The starting design was a 121-residue nanobody that laid its CDR3 along the N-terminal strand of a helix-turn-helix protein from Paracoccaceae.

Target sequence: MIEYLDLTDATFEELCAHFGYTPKGRPVSTKEAASMADVHPMTFEAYRARGEGPRFFQPPGTRRIWYAEVDVLRWLASGSKLNTSEAAA

Starting binder: QVQLVESGGGSVQAGGSLRLSCAASGVTDENSPLGWFRQAPGKQREFVAAIRLRDGGTYYADSVKGRFTITRDNAKNTMYLQMDSLKPEDTAVYYCNALTPLSLHLVVRYWGQGTQVTVSS

Predicted complex (target, then binder):
């Protein structure tokens, strides 16, 4: 049996296996998320400032930005939509 | 063409063990995970375990960590799921699975036929 799907719809564990990412079992910092994306943290912060990049949260009363691991991986999966076959859809 | 054939299912009492096998052929992308999902009656199919072909990295659902072990015998193109300390909630049809890129954002899930595991209390 065969099922076609967008990579962003894969389970968290499938995404981990696909990207070779070992889950930490906790939210990740901007530095950690940038490392997952293989970019400099300043680049990742620029994505956030432009309203790009994965969903994030900031606990009330703090300046700290956190990302759910799954949201970073899904964002990475969505970035593959820049190829020609994806644009033609 | 990817082909997946499960075996090794059966009935066992709680606390027992079973070993599932999946004969996998046609998987050529070393980044493709091979794995297992399961589906209990009236529930959605859920992830159980996966092994990444490139580096042998293993991934487990929280509900099975420490009890299940996924391994692969590259010489026989066969994946195994060793299930220890089985519980009644592990009762399900277990599906061998491969997730393979089709394009940059589109993937294909291949499914085996499933093998029944029944754990009695």
């Amino acid at each position: 049996m065969i099922e076609y799907l967008d990579l962003t719809d894969a389970t968290f564990e499938e995404l981990c296996a696909h990207f070779g990412y070992t889950p930490k079992g906790r939210p990740v910092s901007t530095k950690e998320a940038a490392s997952m994306a293989d970019v400099h943290p300043m680049t990742f912060e620029a994505y956030r400032a432009r309203g790009e990049g994965p969903r994030f949260f900031q606990p009330p009363g703090t300046r700290r930005i956190w990302y759910a691991e799954v949201d970073v991986l899904r964002w990475l999966a969505s970035g593959s939509k820049l190829n020609t076959s994806e644009a033609a859809a | 063409q990817v082909q997946l054939v499960e075996s090794g299912g059966g009935s066992v009492q709680a606390g027992g063990s079973l070993r599932l096998s999946c004969a996998a052929s046609g998987v050529t992308d070393e980044n493709s995970p091979l794995g297992w999902f399961r589906q209990a009656p009236g529930k959605q199919r859920e992830f159980v375990a996966a092994i990444r072909l490139r580096d042998g990295g293993t991934y487990y659902a929280d509900s099975v960590k420490g009890r299940f072990t996924i391994t692969r015998d590259n010489a026989k193109n066969t994946m195994y799921l060793q299930m220890d300390s089985l519980k009644p909630e592990d009762t399900a049809v277990y599906y061998c699975n491969a997730l393979t890129p089709l394009s940059l954002h589109l993937v294909v899930r291949y499914w085996g036929q499933g093998t029944q595991v029944t754990v009695s209390s």

All structures and binding effects here were predicted from computer models, not measured. Numbering is sequential along each chain and follows no antibody scheme.

Binder residues H105, V107, R109 and W111 made backbone hydrogen bonds to target L7, L5, E3 and M1, respectively, pairing like a β-strand. Binder P33, F37, F47, R52, Y59 and L99 covered the target's neighboring helix and its flanks, from T11 to G20. Each candidate was built on the current lead, initially this design, and compared with it.

The first candidate, H105F, replaced a histidine that bonded to target L7 and rested against K81. As modelled, it was a large loss for binding. No reliable pose emerged, suggesting that the site suited a polar side chain.

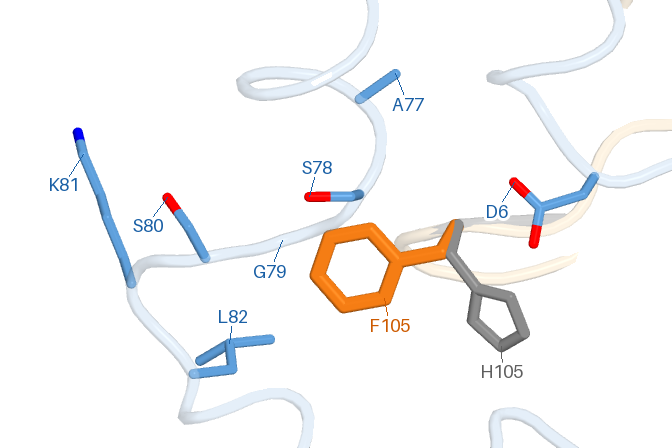
H105F near target D6, S78 and K81, with the old side chain gray, the new one orange and target residues blue. Only one of the repeated predictions is pictured each time, with dashes for its possible hydrogen bonds; the description keeps to bonds found in a majority of the models.

L104S+H105R changed the same histidine and a neighboring leucine that had no stable target contact. The predicted interaction kept the strength of the current lead, which stayed in place. S104 made a backbone hydrogen bond to target S80, while R105 retained the L7 bond, hydrogen-bonded to T8 and formed a salt bridge with D6. The cost of desolvating these groups may have offset the added bonds.

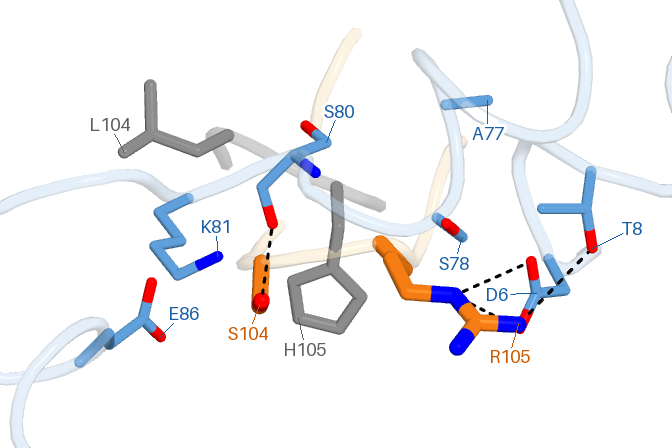
L104S+H105R near target D6, T8 and S80.

N97G+Y110S altered CDR3 residues that grazed target E14 and lay against I2, respectively. The binder was predicted to end up binding far worse. Its placement became uncertain, perhaps through added flexibility, lost aromatic packing or both.

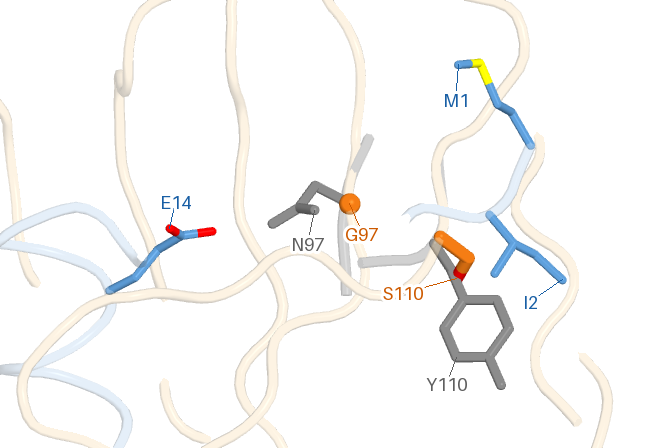
N97G+Y110S overlaid on the earlier pose, with target M1, I2 and E14.

H105F+V107I changed the residues paired with target L7 and L5. Computed affinity fell sharply, and no dependable pose remained. H105F alone had done the same, so the isoleucine's effect could not be separated.

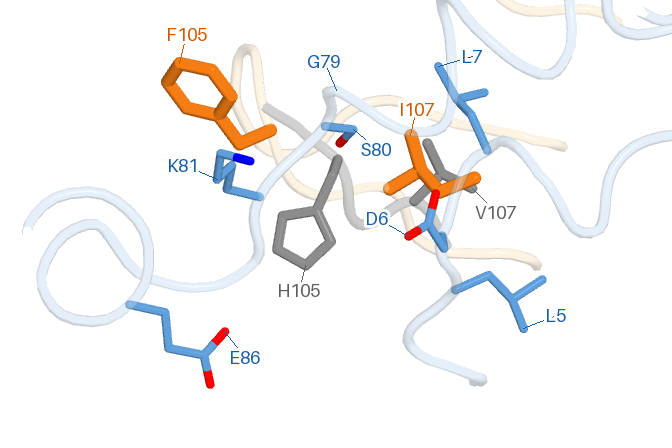
H105F+V107I near target L5, D6 and L7.

N97V put valine at the base of CDR3, where asparagine brushed target E14. Relative to the current lead, it made the modelled interaction much weaker. The binder found no clear position, a result that so light a contact did not explain.

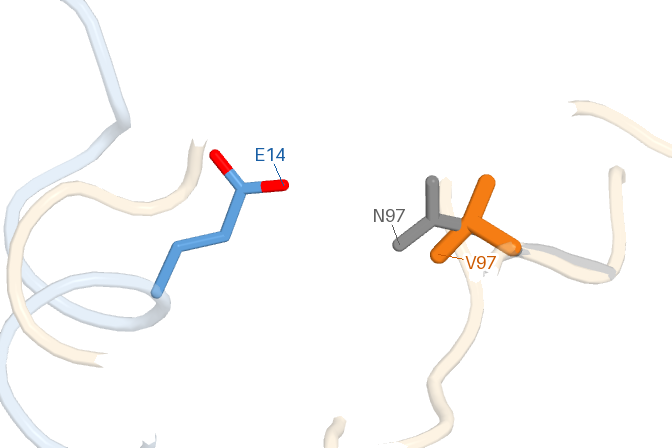
N97V overlaid on the earlier pose, with target E14.

In CDR2, A50M+Y59R replaced an alanine that skimmed target A17 and a tyrosine that covered C16 and A17. The pair was a large predicted loss for binding. The pose was unresolved, possibly because methionine crowded the helix or arginine substituted poorly for a flat ring.

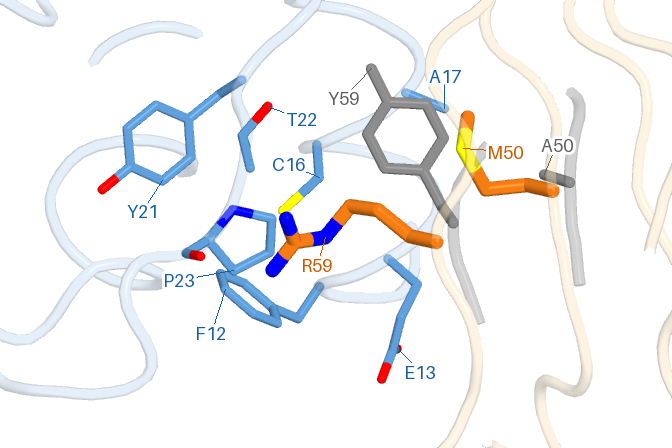
A50M+Y59R overlaid on the earlier pose, with target C16 and A17.

V107L+Y110K changed the valine nestled against target L5 and L7 and the tyrosine beside I2. The computed interaction lost much of its strength, leaving no trustworthy pose. Either mutation could have disturbed nonpolar packing along the strand.

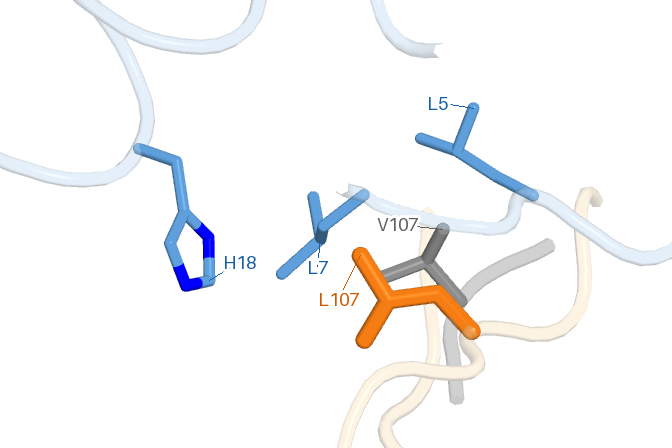
V107L near target L5, L7 and H18.

L104R placed a charge where leucine had no lasting partner. The binder was expected to bind about as well as before. The arginine only grazed target E86, probably too lightly to matter.

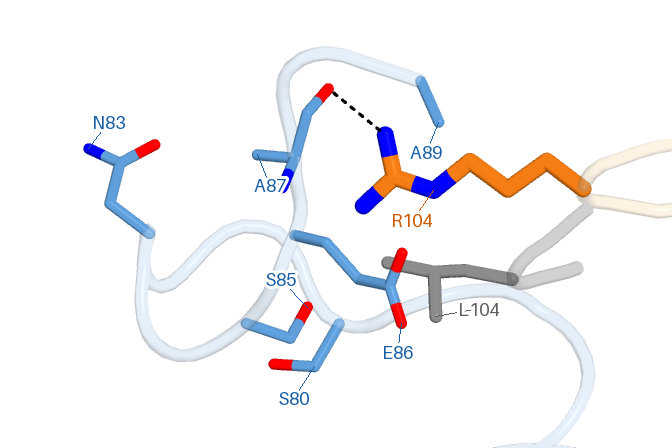
L104R near target S80, N83 and E86.

L104N gave the same unengaged position a small amide. Predicted affinity roughly matched that of the current lead, still the starting design. Asparagine brushed target S80, K81 and L82, consistent with a tolerant site at the interface rim.

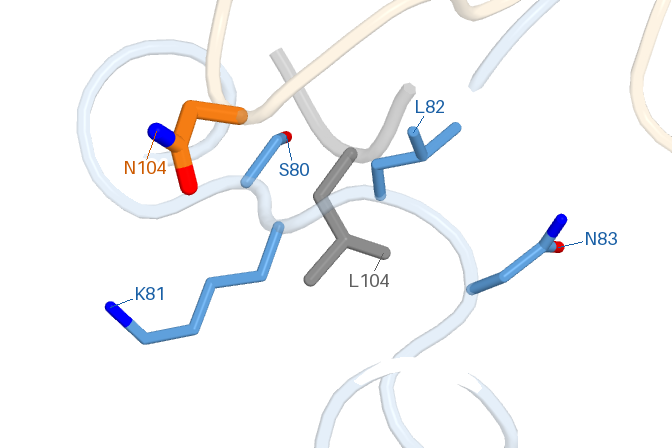
L104N near target S80, K81 and L82.

L104R+L106R replaced both that leucine and one in light contact with target L5 and D6. It made the predicted interaction stronger and became the current lead. R104 merely skimmed target A77 and S80, whereas R106 settled against L5 and D6 and formed a salt bridge with D6. Since L104R alone had been neutral, the gain probably came from R106, whose long chain could pack while its charged tip met the acid.

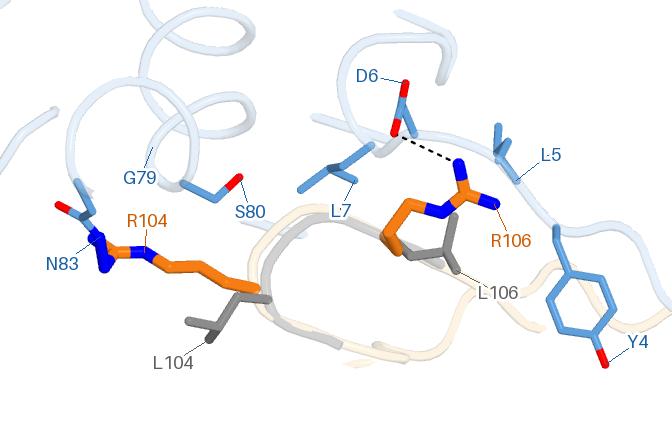
L104R+L106R near target L5, D6 and S80.

With both arginines carried forward, L102G removed the CDR3 side chain resting on target Y4. In the model, this was a loss for binding. Glycine held no persistent contact, and the backbone bond between binder H105 and target L7 disappeared, suggesting that leucine had also steadied the loop.

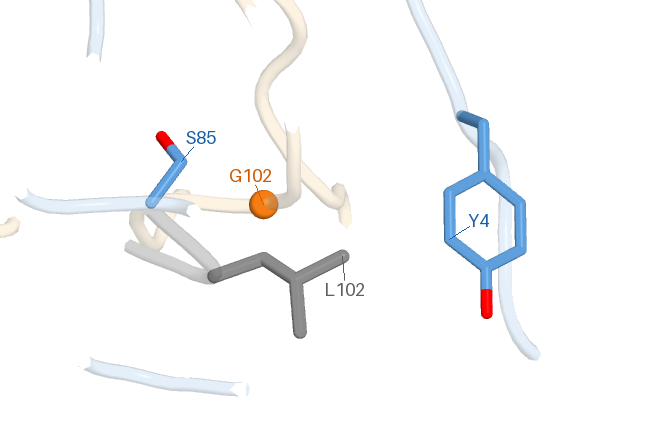
L102G near target Y4 and S85.

R109Y replaced an arginine that lay against target L5 and formed salt bridges with E3 and E14. The predicted interaction weakened greatly against the current lead. No convincing pose formed, plausibly because a neutral ring could not bridge the acids of strand and helix.

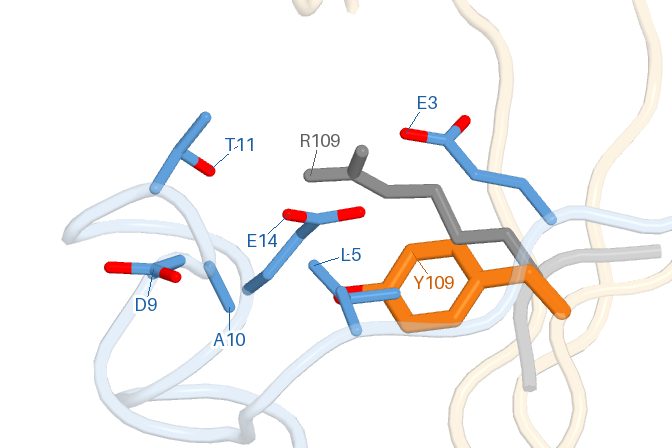
R109Y overlaid on the earlier pose, with target E3, L5 and E14.

R109T exchanged that same bridging arginine for a short polar residue. The binder ended up binding far worse in the calculation. Its position was ill defined, and threonine presumably lacked both the reach and the charge required.

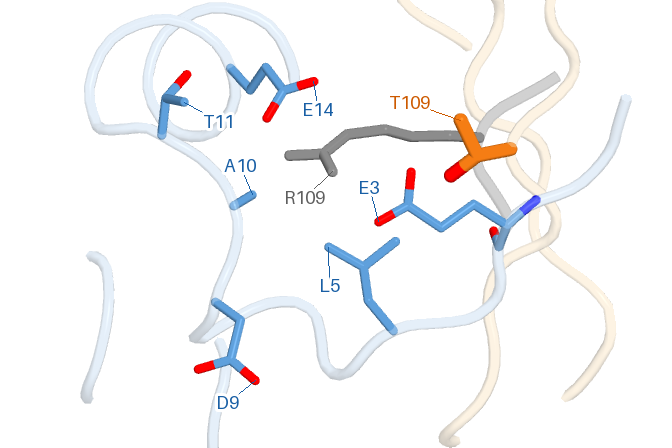
R109T overlaid on the earlier pose, with target E3, L5 and E14.

L99Y enlarged a CDR3 leucine that, in the current lead, lightly touched target L5, L7 and E14. Computed affinity dropped steeply, with no settled pose. A larger, more polar side chain may have disturbed the fit between strand and helix.

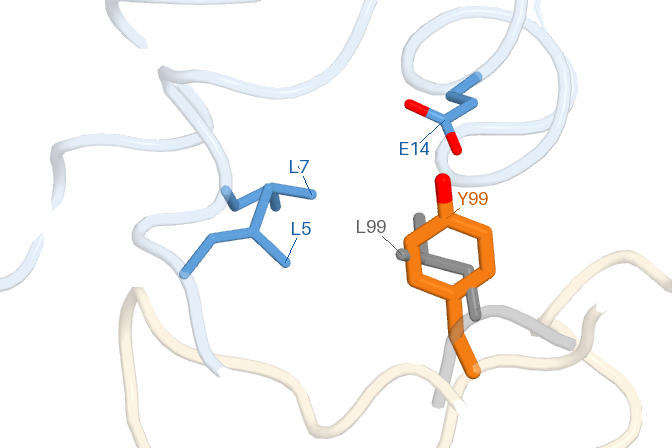
L99Y overlaid on the earlier pose, with target L5, L7 and E14.

R104Y replaced the arginine skimming target A77 and S80. It made the modelled interaction neither stronger nor weaker, so R104 stayed. Tyrosine hydrogen-bonded to the backbone of target L76 and leaned on G79, but contacts at this rim apparently added little.

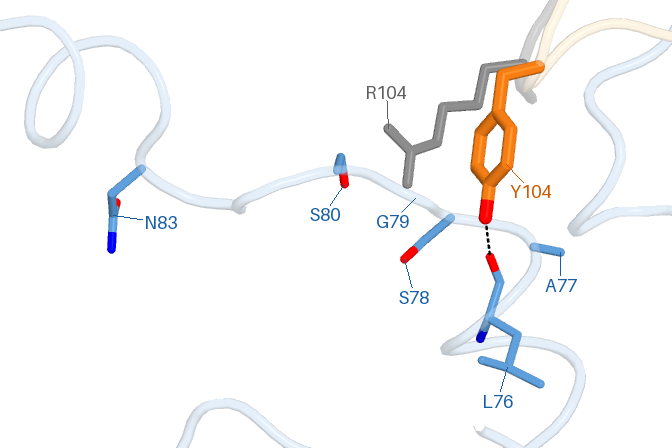
R104Y near target L76, G79 and S80.

N97V, at the asparagine brushing target E14, was then tried alongside R104 and R106. This time it was a predicted gain for binding, and the candidate became the current lead. Valine still only grazed E14, and binder R109 lost its packing against target E3 while keeping the salt bridge. The contacts did not explain the reversal, which showed that a mutation's computed effect could depend on the surrounding sequence.

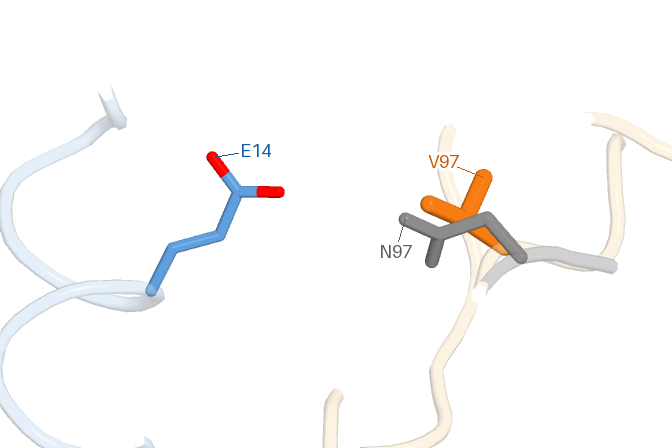
N97V near target E14.

H105L+R106L replaced the histidine, now bonded to the backbones of target L7 and S78, and the arginine paired with D6. The modelled interaction lost a great deal of strength, and no credible pose remained. Leucine side chains offer neither hydrogen bonds nor charge, so either mutation could have been responsible.

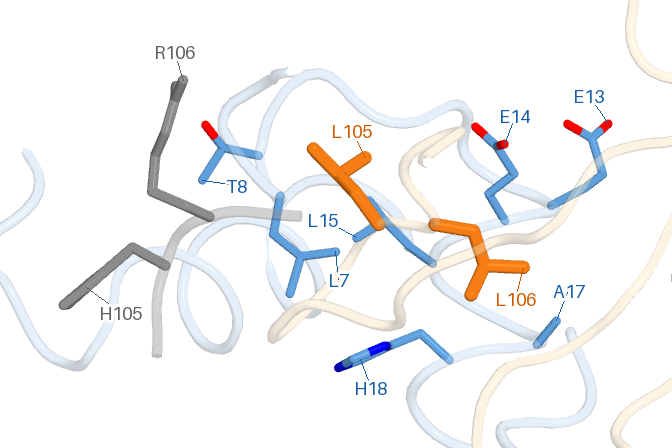
H105L+R106L overlaid on the earlier pose, with target L7, T8 and E14.

R109S put serine in place of the arginine spanning target E3 and E14. The binder was predicted to bind far worse. It could not be placed reliably, again pointing to a need for a long, positive side chain.

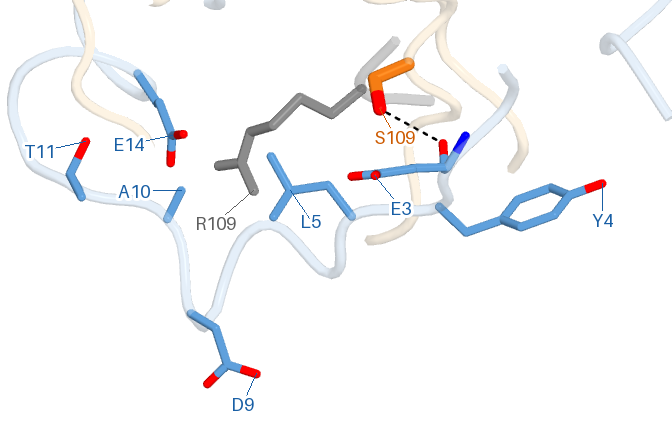
R109S near target E3, L5 and E14.

R52G+L99Y changed a CDR2 arginine bonded to the backbones of target A17 and H18, and the leucine now resting on E14. Predicted affinity fell far below that of the current lead. G52 scarcely reached A17, and although Y99 hydrogen-bonded to E14, binder F37 and F47 lost packing against target T11 and E14, and R106 lost its salt bridge to D6. Such scattered losses suggested that one or both mutations had shifted the binder.

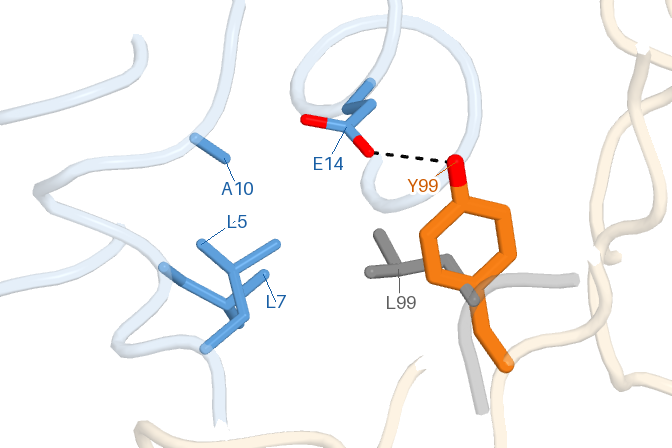
L99Y near target L5, L7 and E14.

The best design overall carried N97V+L104R+L106R. It was predicted to bind far better than the start, with moderate confidence in its modelled interface.

Final binder: QVQLVESGGGSVQAGGSLRLSCAASGVTDENSPLGWFRQAPGKQREFVAAIRLRDGGTYYADSVKGRFTITRDNAKNTMYLQMDSLKPEDTAVYYCVALTPLSRHRVVRYWGQGTQVTVSS

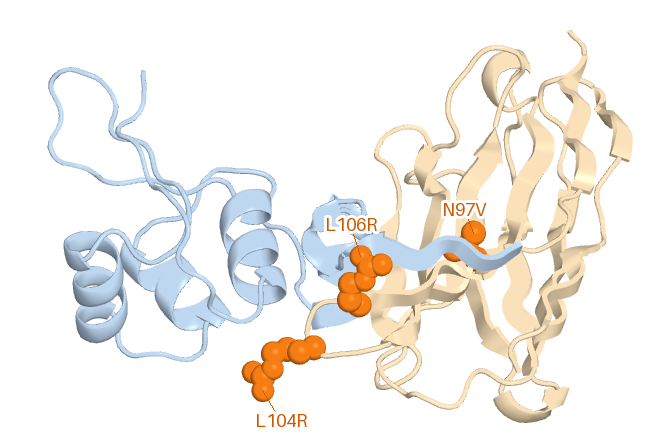
The final complex, with the target pale blue, the binder pale orange and the side chains of N97V+L104R+L106R as orange spheres.

The predictions favored a binder that paired its backbone with the target's N-terminal strand through positions 105, 107, 109 and 111 and met the nearby acids with arginines: R109 for target E3 and E14, and R106 for D6. They favored keeping leucine at binder positions 99 and 102 and a polar residue at 105. Binder R52, Y59, V107 and Y110 also appeared worth keeping, although each was changed only in combination, while F37 and F47 supplied untested aromatic packing against the helix.

Binder position 104 accepted varied side chains, and valine at 97 helped only once R104 and R106 were present. The changes the predictions disfavored were neutral replacements for R109, hydrophobic residues at 105, tyrosine at 99 and glycine at 102.